# Fitting a helical minibinder to an Lrp/AsnC protein

Target sequence: MARGEAYLLLDVEPGKERDILETVRDSDCVEDAYILFGVYDMIVKVKCRQADEIGECIKNIKHLEGVGSVKVLEVADVVV

Starting binder: GLIEKAKELAQKMYDYIKEISGGNEAVAEEIVAFIEMLIQEAINNGPSEFYALKNSEEFRSIFTEEQRKFLDEALEKFGDELEELLEEIENQ

Backbone model:
Amino acid sequence: MARGEAYLLLDVEPGKERDILETVRDSDCVEDAYILFGVYDMIVKVKCRQADEIGECIKNIKHLEGVGSVKVLEVADVVV
Amino acid sequence: GLIEKAKELAQKMYDYIKEISGGNEAVAEEIVAFIEMLIQEAINNGPSEFYALKNSEEFRSIFTEEQRKFLDEALEKFGDELEELLEEIENQ
């Protein structure tokens, strides 16, 4: 069963990294976030209380001012 | 500094993973993003957290077995530089 967990790889508008980092870290669905220094600008660990909340969580992050593309890496669950 | 060493190591690992994966840039980019996250976790919460997160079930479940092999090969290939970085983080 999916646990509503994912990692998001973000492109972020230059100069908005700290503002976006602070905003996502304040979100209830975000367990942690890190500014990166390679191809992607930020990685966000999402962990929702309910699996069906993950879509809204990701949507809200995508709509933050200064967030460009978002690549979703879903945490696979054990499926019988 | 510390961040500059982390960037240099991440770039070396990217190049190596791209090479051993047969030129797969997407796989190299994703794996290195996680290595960068592991380094940032070590900076924030101590060098032992690097391996704690790397060995977690959630981390292992993101990657295929082959991708995990690429990650492990890169960490082994640059093991001396990684340990030097983690020691420097501890002494910070």

The target is an Lrp/AsnC ligand binding domain-containing protein from a Candidatus Woesearchaeota archaeon, and the binder has 92 residues. All structures and effects on binding described here are computed predictions, not laboratory measurements.

The site is a surface of target strands carrying Y7, L9, Y34, I43 and L73, bordered by a loop from L36 to Y40 and by charged residues including E5, E31, K45 and K71. The binder lays helix 2 across these strands and along the loop. Helix 1 touches target F37, and helix 4 sits by target Y7 and K45. Each mutant is compared with the current lead, initially the starting binder.

## Helix 4 and the strand surface

Binder I62, in helix 4, rests against target Y7. What does I62V do?

Prediction: The mutant ranks better and becomes the current lead. V62 still touches Y7 and also meets target L73 and V75, suggesting that the smaller side chain settles more snugly into this hydrophobic patch.

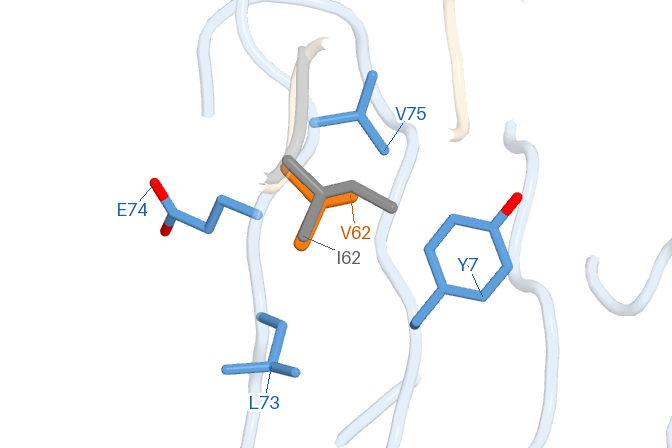
I62V is shown with the old side chain in gray, the new one in orange, and target Y7, L73, E74 and V75 in blue. These views use one predicted model apiece and draw its polar contacts as dashes; some don't hold up in repeat predictions, and the text doesn't count them.

Binder E58, in the same helix, lies near the like-charged target E5. How does the shorter acid of E58D fare?

Prediction: Expected affinity is about the same, so E58 stays. D58 forms salt bridges with target R3 and K45 but is close to both E5 and E31, so attraction and repulsion may cancel.

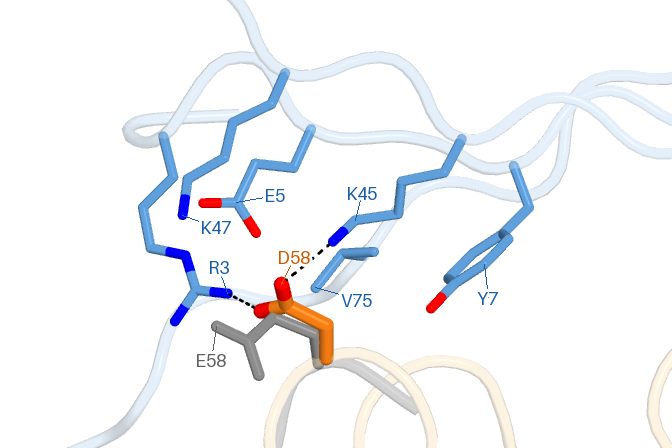
E58D is shown among target R3, E5, Y7, K45, K47 and V75.

## Helix 2 and the target loop

Binder A26, in helix 2, only grazes target K71. What comes of adding a negative charge with A26D?

Prediction: The ranking hardly moves, and A26 is retained. The aspartate also just brushes the lysine, with no salt bridge to show for their opposite charges.

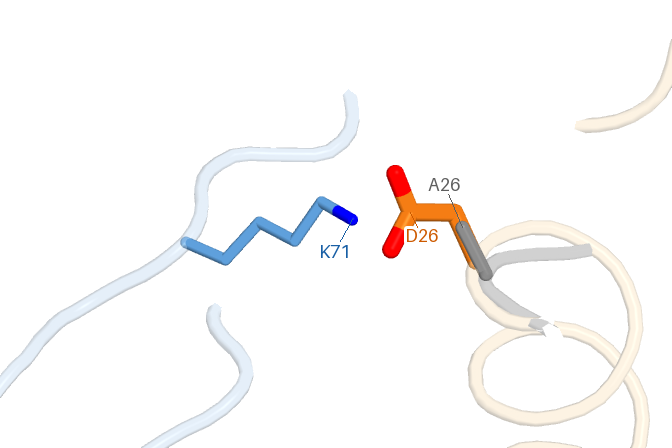
A26D is shown with target K71.

Binder E36 lies against target L36 and F37 and hydrogen bonds to the backbone of F37 and G38. What happens with E36H?

Prediction: The mutant ranks far worse and is dropped. It has no reliable bound structure to inspect. A carboxylate is well suited to accepting hydrogen bonds from backbone NH groups, and a histidine ring probably cannot reproduce that arrangement.

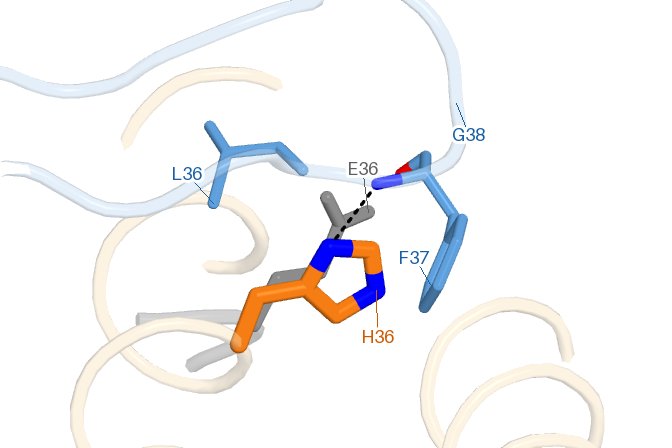
E36H is shown beside target L36, F37 and G38.

Binder A33, mid-helix, sets its methyl group against target L9. What is the effect of A33K?

Prediction: Predicted affinity falls sharply, so alanine stays. The mutant cannot be placed on the target with confidence. A long, charged side chain plausibly finds too little room where helix meets strand.

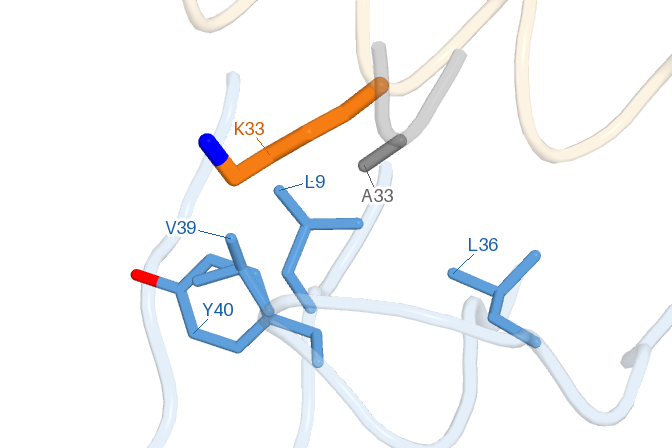
A33K is shown with target L9, L36, V39 and Y40.

## The flanks of helix 4 and the middle of helix 2

Binder S56, in the loop before helix 4, has no lasting contact with the target. What does S56E bring?

Prediction: The substitution is expected to enhance affinity and joins I62V in the current lead. E56 forms a salt bridge with target K45, which seems to outweigh its closeness to the negative target E31.

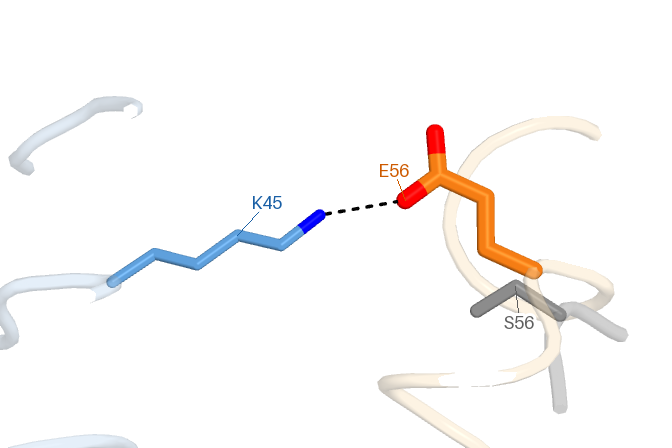
S56E is shown beside target K45.

Binder E65, in helix 5, also lacks a steady partner on the target. How does an aromatic ring fare in E65F?

Prediction: The mutant ranks about level and is not kept. F65 finds no steady partner either. Elsewhere, binder E41 is no longer close to the like-charged target D32, without evident benefit.

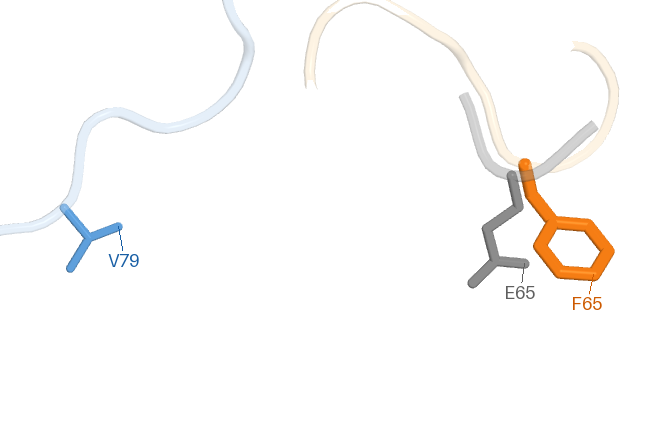
E65F is shown with target V79.

Back in helix 2, binder A33 touches target L9. What if A33L puts a larger hydrophobic group there?

Prediction: This is expected to reduce affinity greatly, and it is discarded. No trustworthy bound arrangement emerges. Since leucine is uncharged, size looks like the problem it shares with lysine.

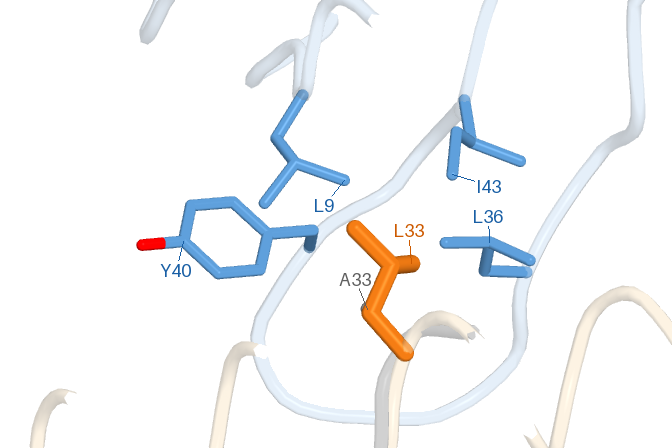
A33L is laid onto the earlier design's pose, with target L9, L36, Y40 and I43.

With E56 in place, binder E58 makes a salt bridge with target K47 while remaining near target E5. What does E58D do in this setting?

Prediction: Predicted affinity holds steady, and the current lead keeps E58. D58 pairs with target R3 and K45 instead and rests against K45 and V75, with target E5 and E31 close by. The two acids appear to offer comparable ways into this patch of mixed charge.

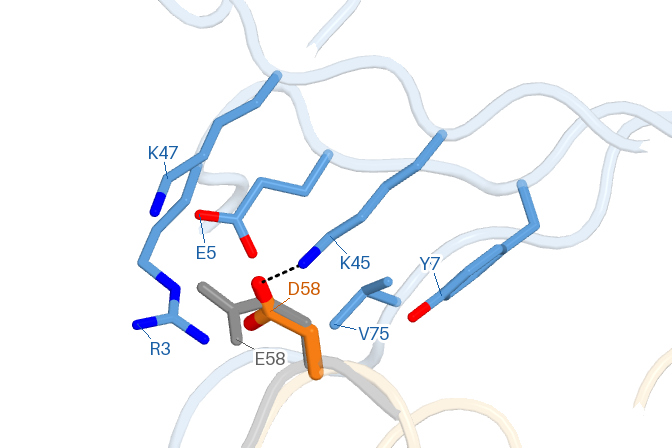
E58D is shown with target R3, E5, Y7, K45, K47 and V75.

Binder R60, in helix 4, makes no consistent contact with the target. What follows from reversing its charge with R60E?

Prediction: Predicted affinity rises, and the substitution is carried forward. The contacts do not explain why: E60 also has no steady partner, and the only addition elsewhere puts binder E58 near the like-charged target E31.

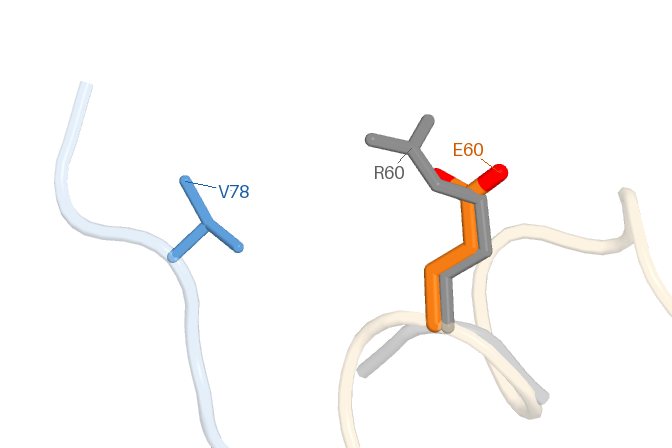
R60E is shown with target V78.

## The target lysines K71 and K45

Binder E30, in helix 2, leans on target K71 and forms a salt bridge with it. How does E30D compare?

Prediction: The two rank about equally, so E30 remains. D30 preserves the salt bridge and hydrogen bonds to target Y40, suggesting that either length of acid serves.

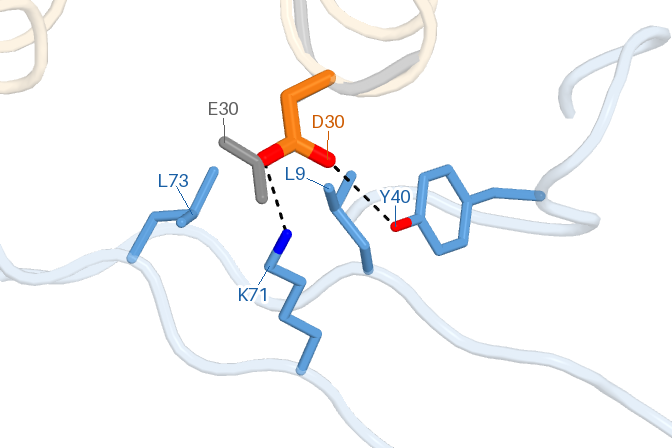
E30D is shown among target L9, Y40, K71 and L73.

Binder E56 pairs with target K45 and sits near target E31. What happens when E56Q removes the charge?

Prediction: Little change in affinity is expected, and E56 stays. Q56 hydrogen bonds to K45 and avoids the repulsion from E31. Elsewhere, binder E58 loses its salt bridge to target K47, and the backbone of binder F59 loses its hydrogen bond to target Y7. Reaching K45, which serine did not steadily do, may matter more than carrying a charge.

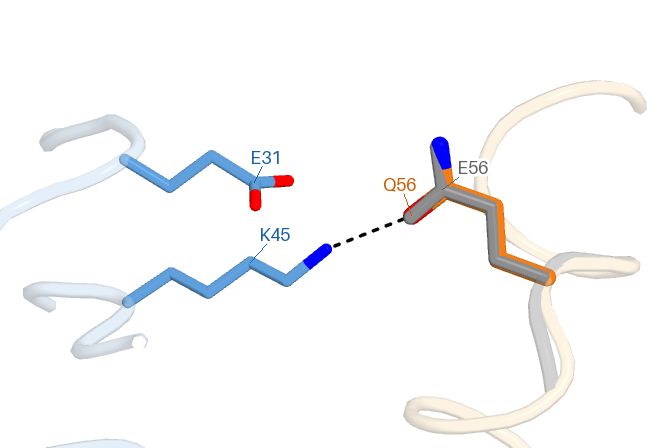
E56Q is shown with target E31 and K45.

Binder E30 holds target K71 through both charge and side-chain contact. What does trimming it with E30A do?

Prediction: The mutant ranks far worse and is set aside. A30 loses K71 and only skims target L9 and L73. Distant contacts shift too, with binder E57 losing a salt bridge to target R3. Given that aspartate is tolerated, the charge pair with K71 is probably what counts.

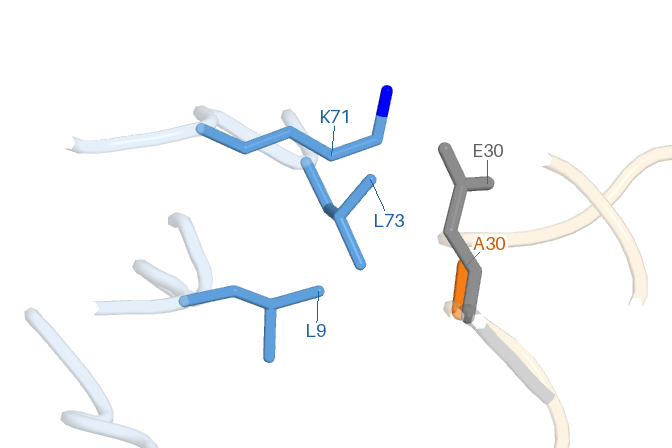
E30A is shown with target L9, K71 and L73.

## Around the target aromatics Y7 and F37

Binder F34, in helix 2, nestles against target Y7, I43 and L73. What results from trading its ring for a flexible chain in F34M?

Prediction: Computed affinity is essentially unchanged, and F34 is kept. M34 touches Y7 and L73 but not I43, so a sizeable hydrophobic side chain may be enough here.

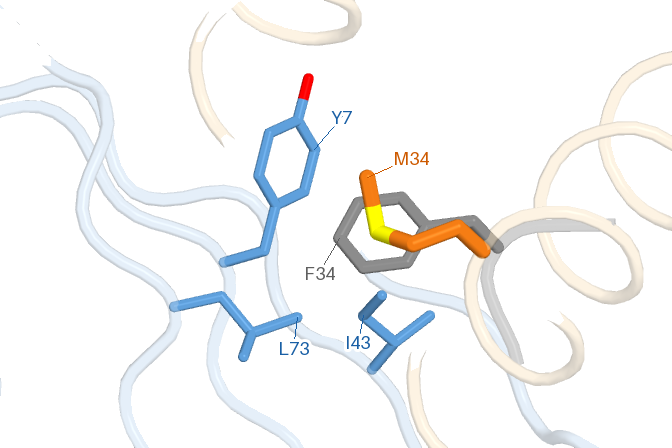
F34M is shown with target Y7, I43 and L73.

Binder E36 hydrogen bonds to the target loop's backbone at F37 and G38. How does E36D, one carbon shorter, fare?

Prediction: It ranks worse and is not adopted. D36 bonds to the same backbone and still touches target L36 and F37, so the contacts alone do not explain the drop. Glutamate's extra reach may allow better hydrogen bond geometry.

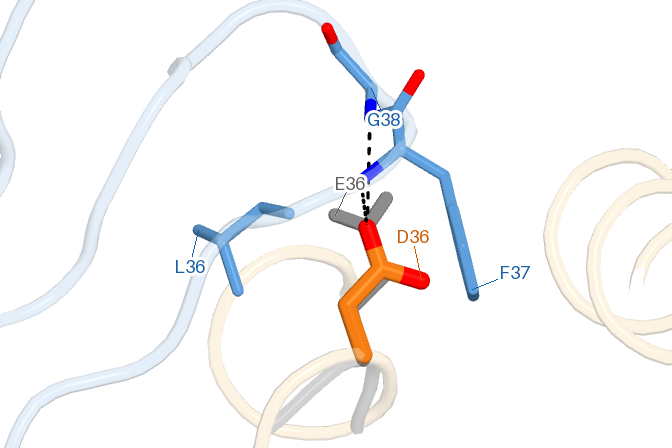
E36D is shown beside target L36, F37 and G38.

Binder K7, in helix 1, lies against target F37. What does K7I change?

Prediction: The ranking stays about where it was, leaving K7 in place. Isoleucine touches F37 too, which suggests that this contact relies on hydrocarbon surface more than on charge.

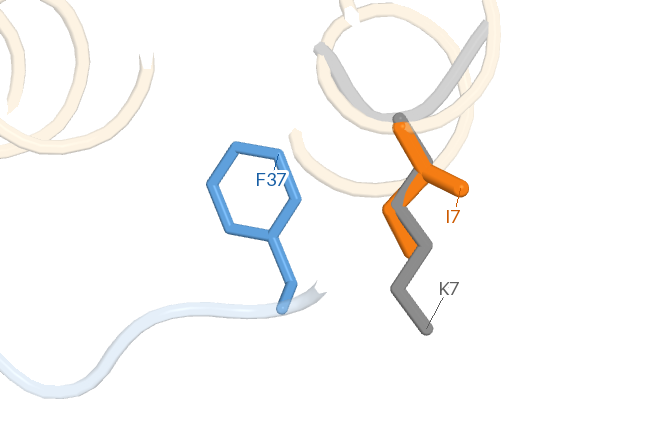
K7I is shown with target F37.

## Where helices 4 and 2 meet the target

Binder E58 now contacts target Y7, K45 and V75 and pairs with K47, while lying near target E5 and E31. What is the effect of E58Y?

Prediction: The substitution is expected to reduce affinity and is dropped. Y58 has no steady target contact. Binder E57 and F59 also lose their respective links to target R3 and Y7, although binder I39 gains contact with target F37. An acid at position 58 probably helps hold helix 4 against the target's basic residues.

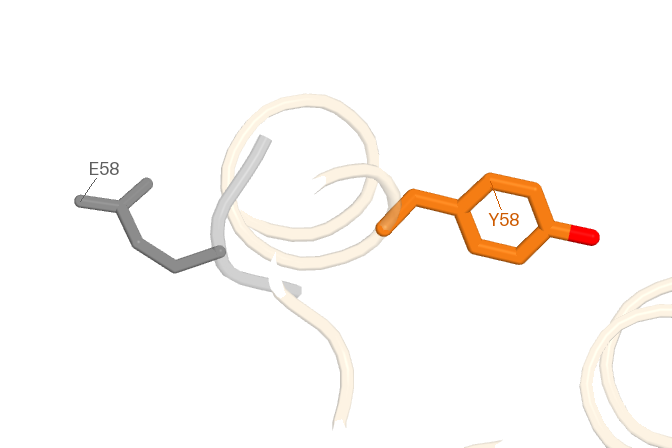
E58Y is shown with the old binder laid onto the new pose and no target residue close enough to draw.

Binder S61, in helix 4, shares a backbone-to-backbone hydrogen bond with target A76. What does S61L do?

Prediction: Modelled affinity is about the same, so serine stays. The hydrogen bond persists and L61 reaches target V75 and V78, but this extra hydrophobic contact apparently brings little net gain.

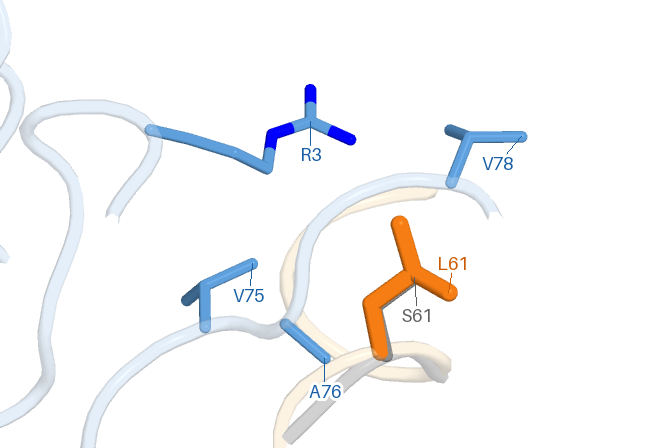
S61L is shown among target R3, V75, A76 and V78.

Binder A33 still sits against target L9. How does a beta-branched side chain fare in A33I?

Prediction: Predicted affinity falls steeply, and alanine is retained. I33 touches target L9 and Y40, and binder I39 meets target F37. However, binder E29 leaves target V39, and binder E30 loses its hold on target K71, salt bridge included. The added bulk likely displaces this end of helix 2, consistent with the lysine and leucine results.

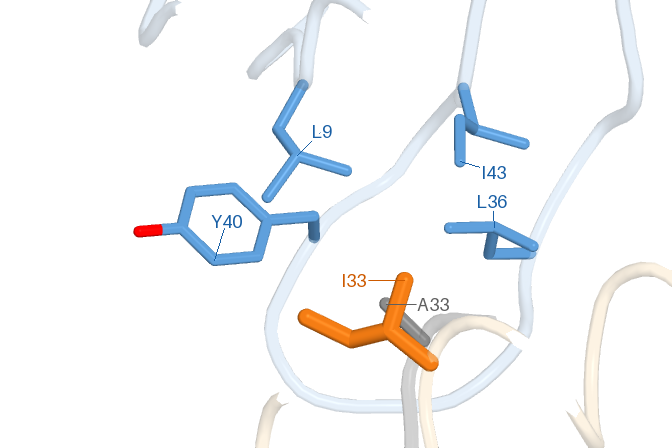
A33I is shown with target L9, L36, Y40 and I43.

## The whole interface

The best design overall is I62V+S56E+R60E. It ranks far better than the starting binder, and its interface is predicted with confidence.

Final binder: GLIEKAKELAQKMYDYIKEISGGNEAVAEEIVAFIEMLIQEAINNGPSEFYALKNEEEFESVFTEEQRKFLDEALEKFGDELEELLEEIENQ

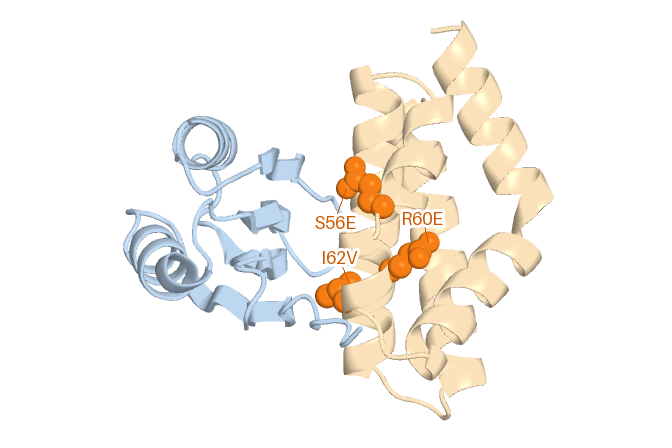
The final complex is shown with the target in pale blue, the binder in pale orange and the side chains that differ from the start as orange spheres.

The predictions favor a binder anchored by helix 2. That means an acid of either length at position 30 for target K71, a small alanine at 33 against target L9, and glutamate at 36 for the backbone of target F37 and G38. At 34, either phenylalanine or methionine can cover the hydrophobic strand surface.

Around helix 4, they favor valine over isoleucine at 62, glutamate or glutamine at 56 to reach target K45, and an acid at 58. Glutamate is also preferred to arginine at 60, for reasons the contacts leave open.

The changes to avoid are bulk at binder position 33, loss of the acid at 30, histidine or aspartate at 36, and tyrosine at 58. The hydrophobic replacements tried at 7, 61 and 65 are tolerated but offer no predicted gain in affinity.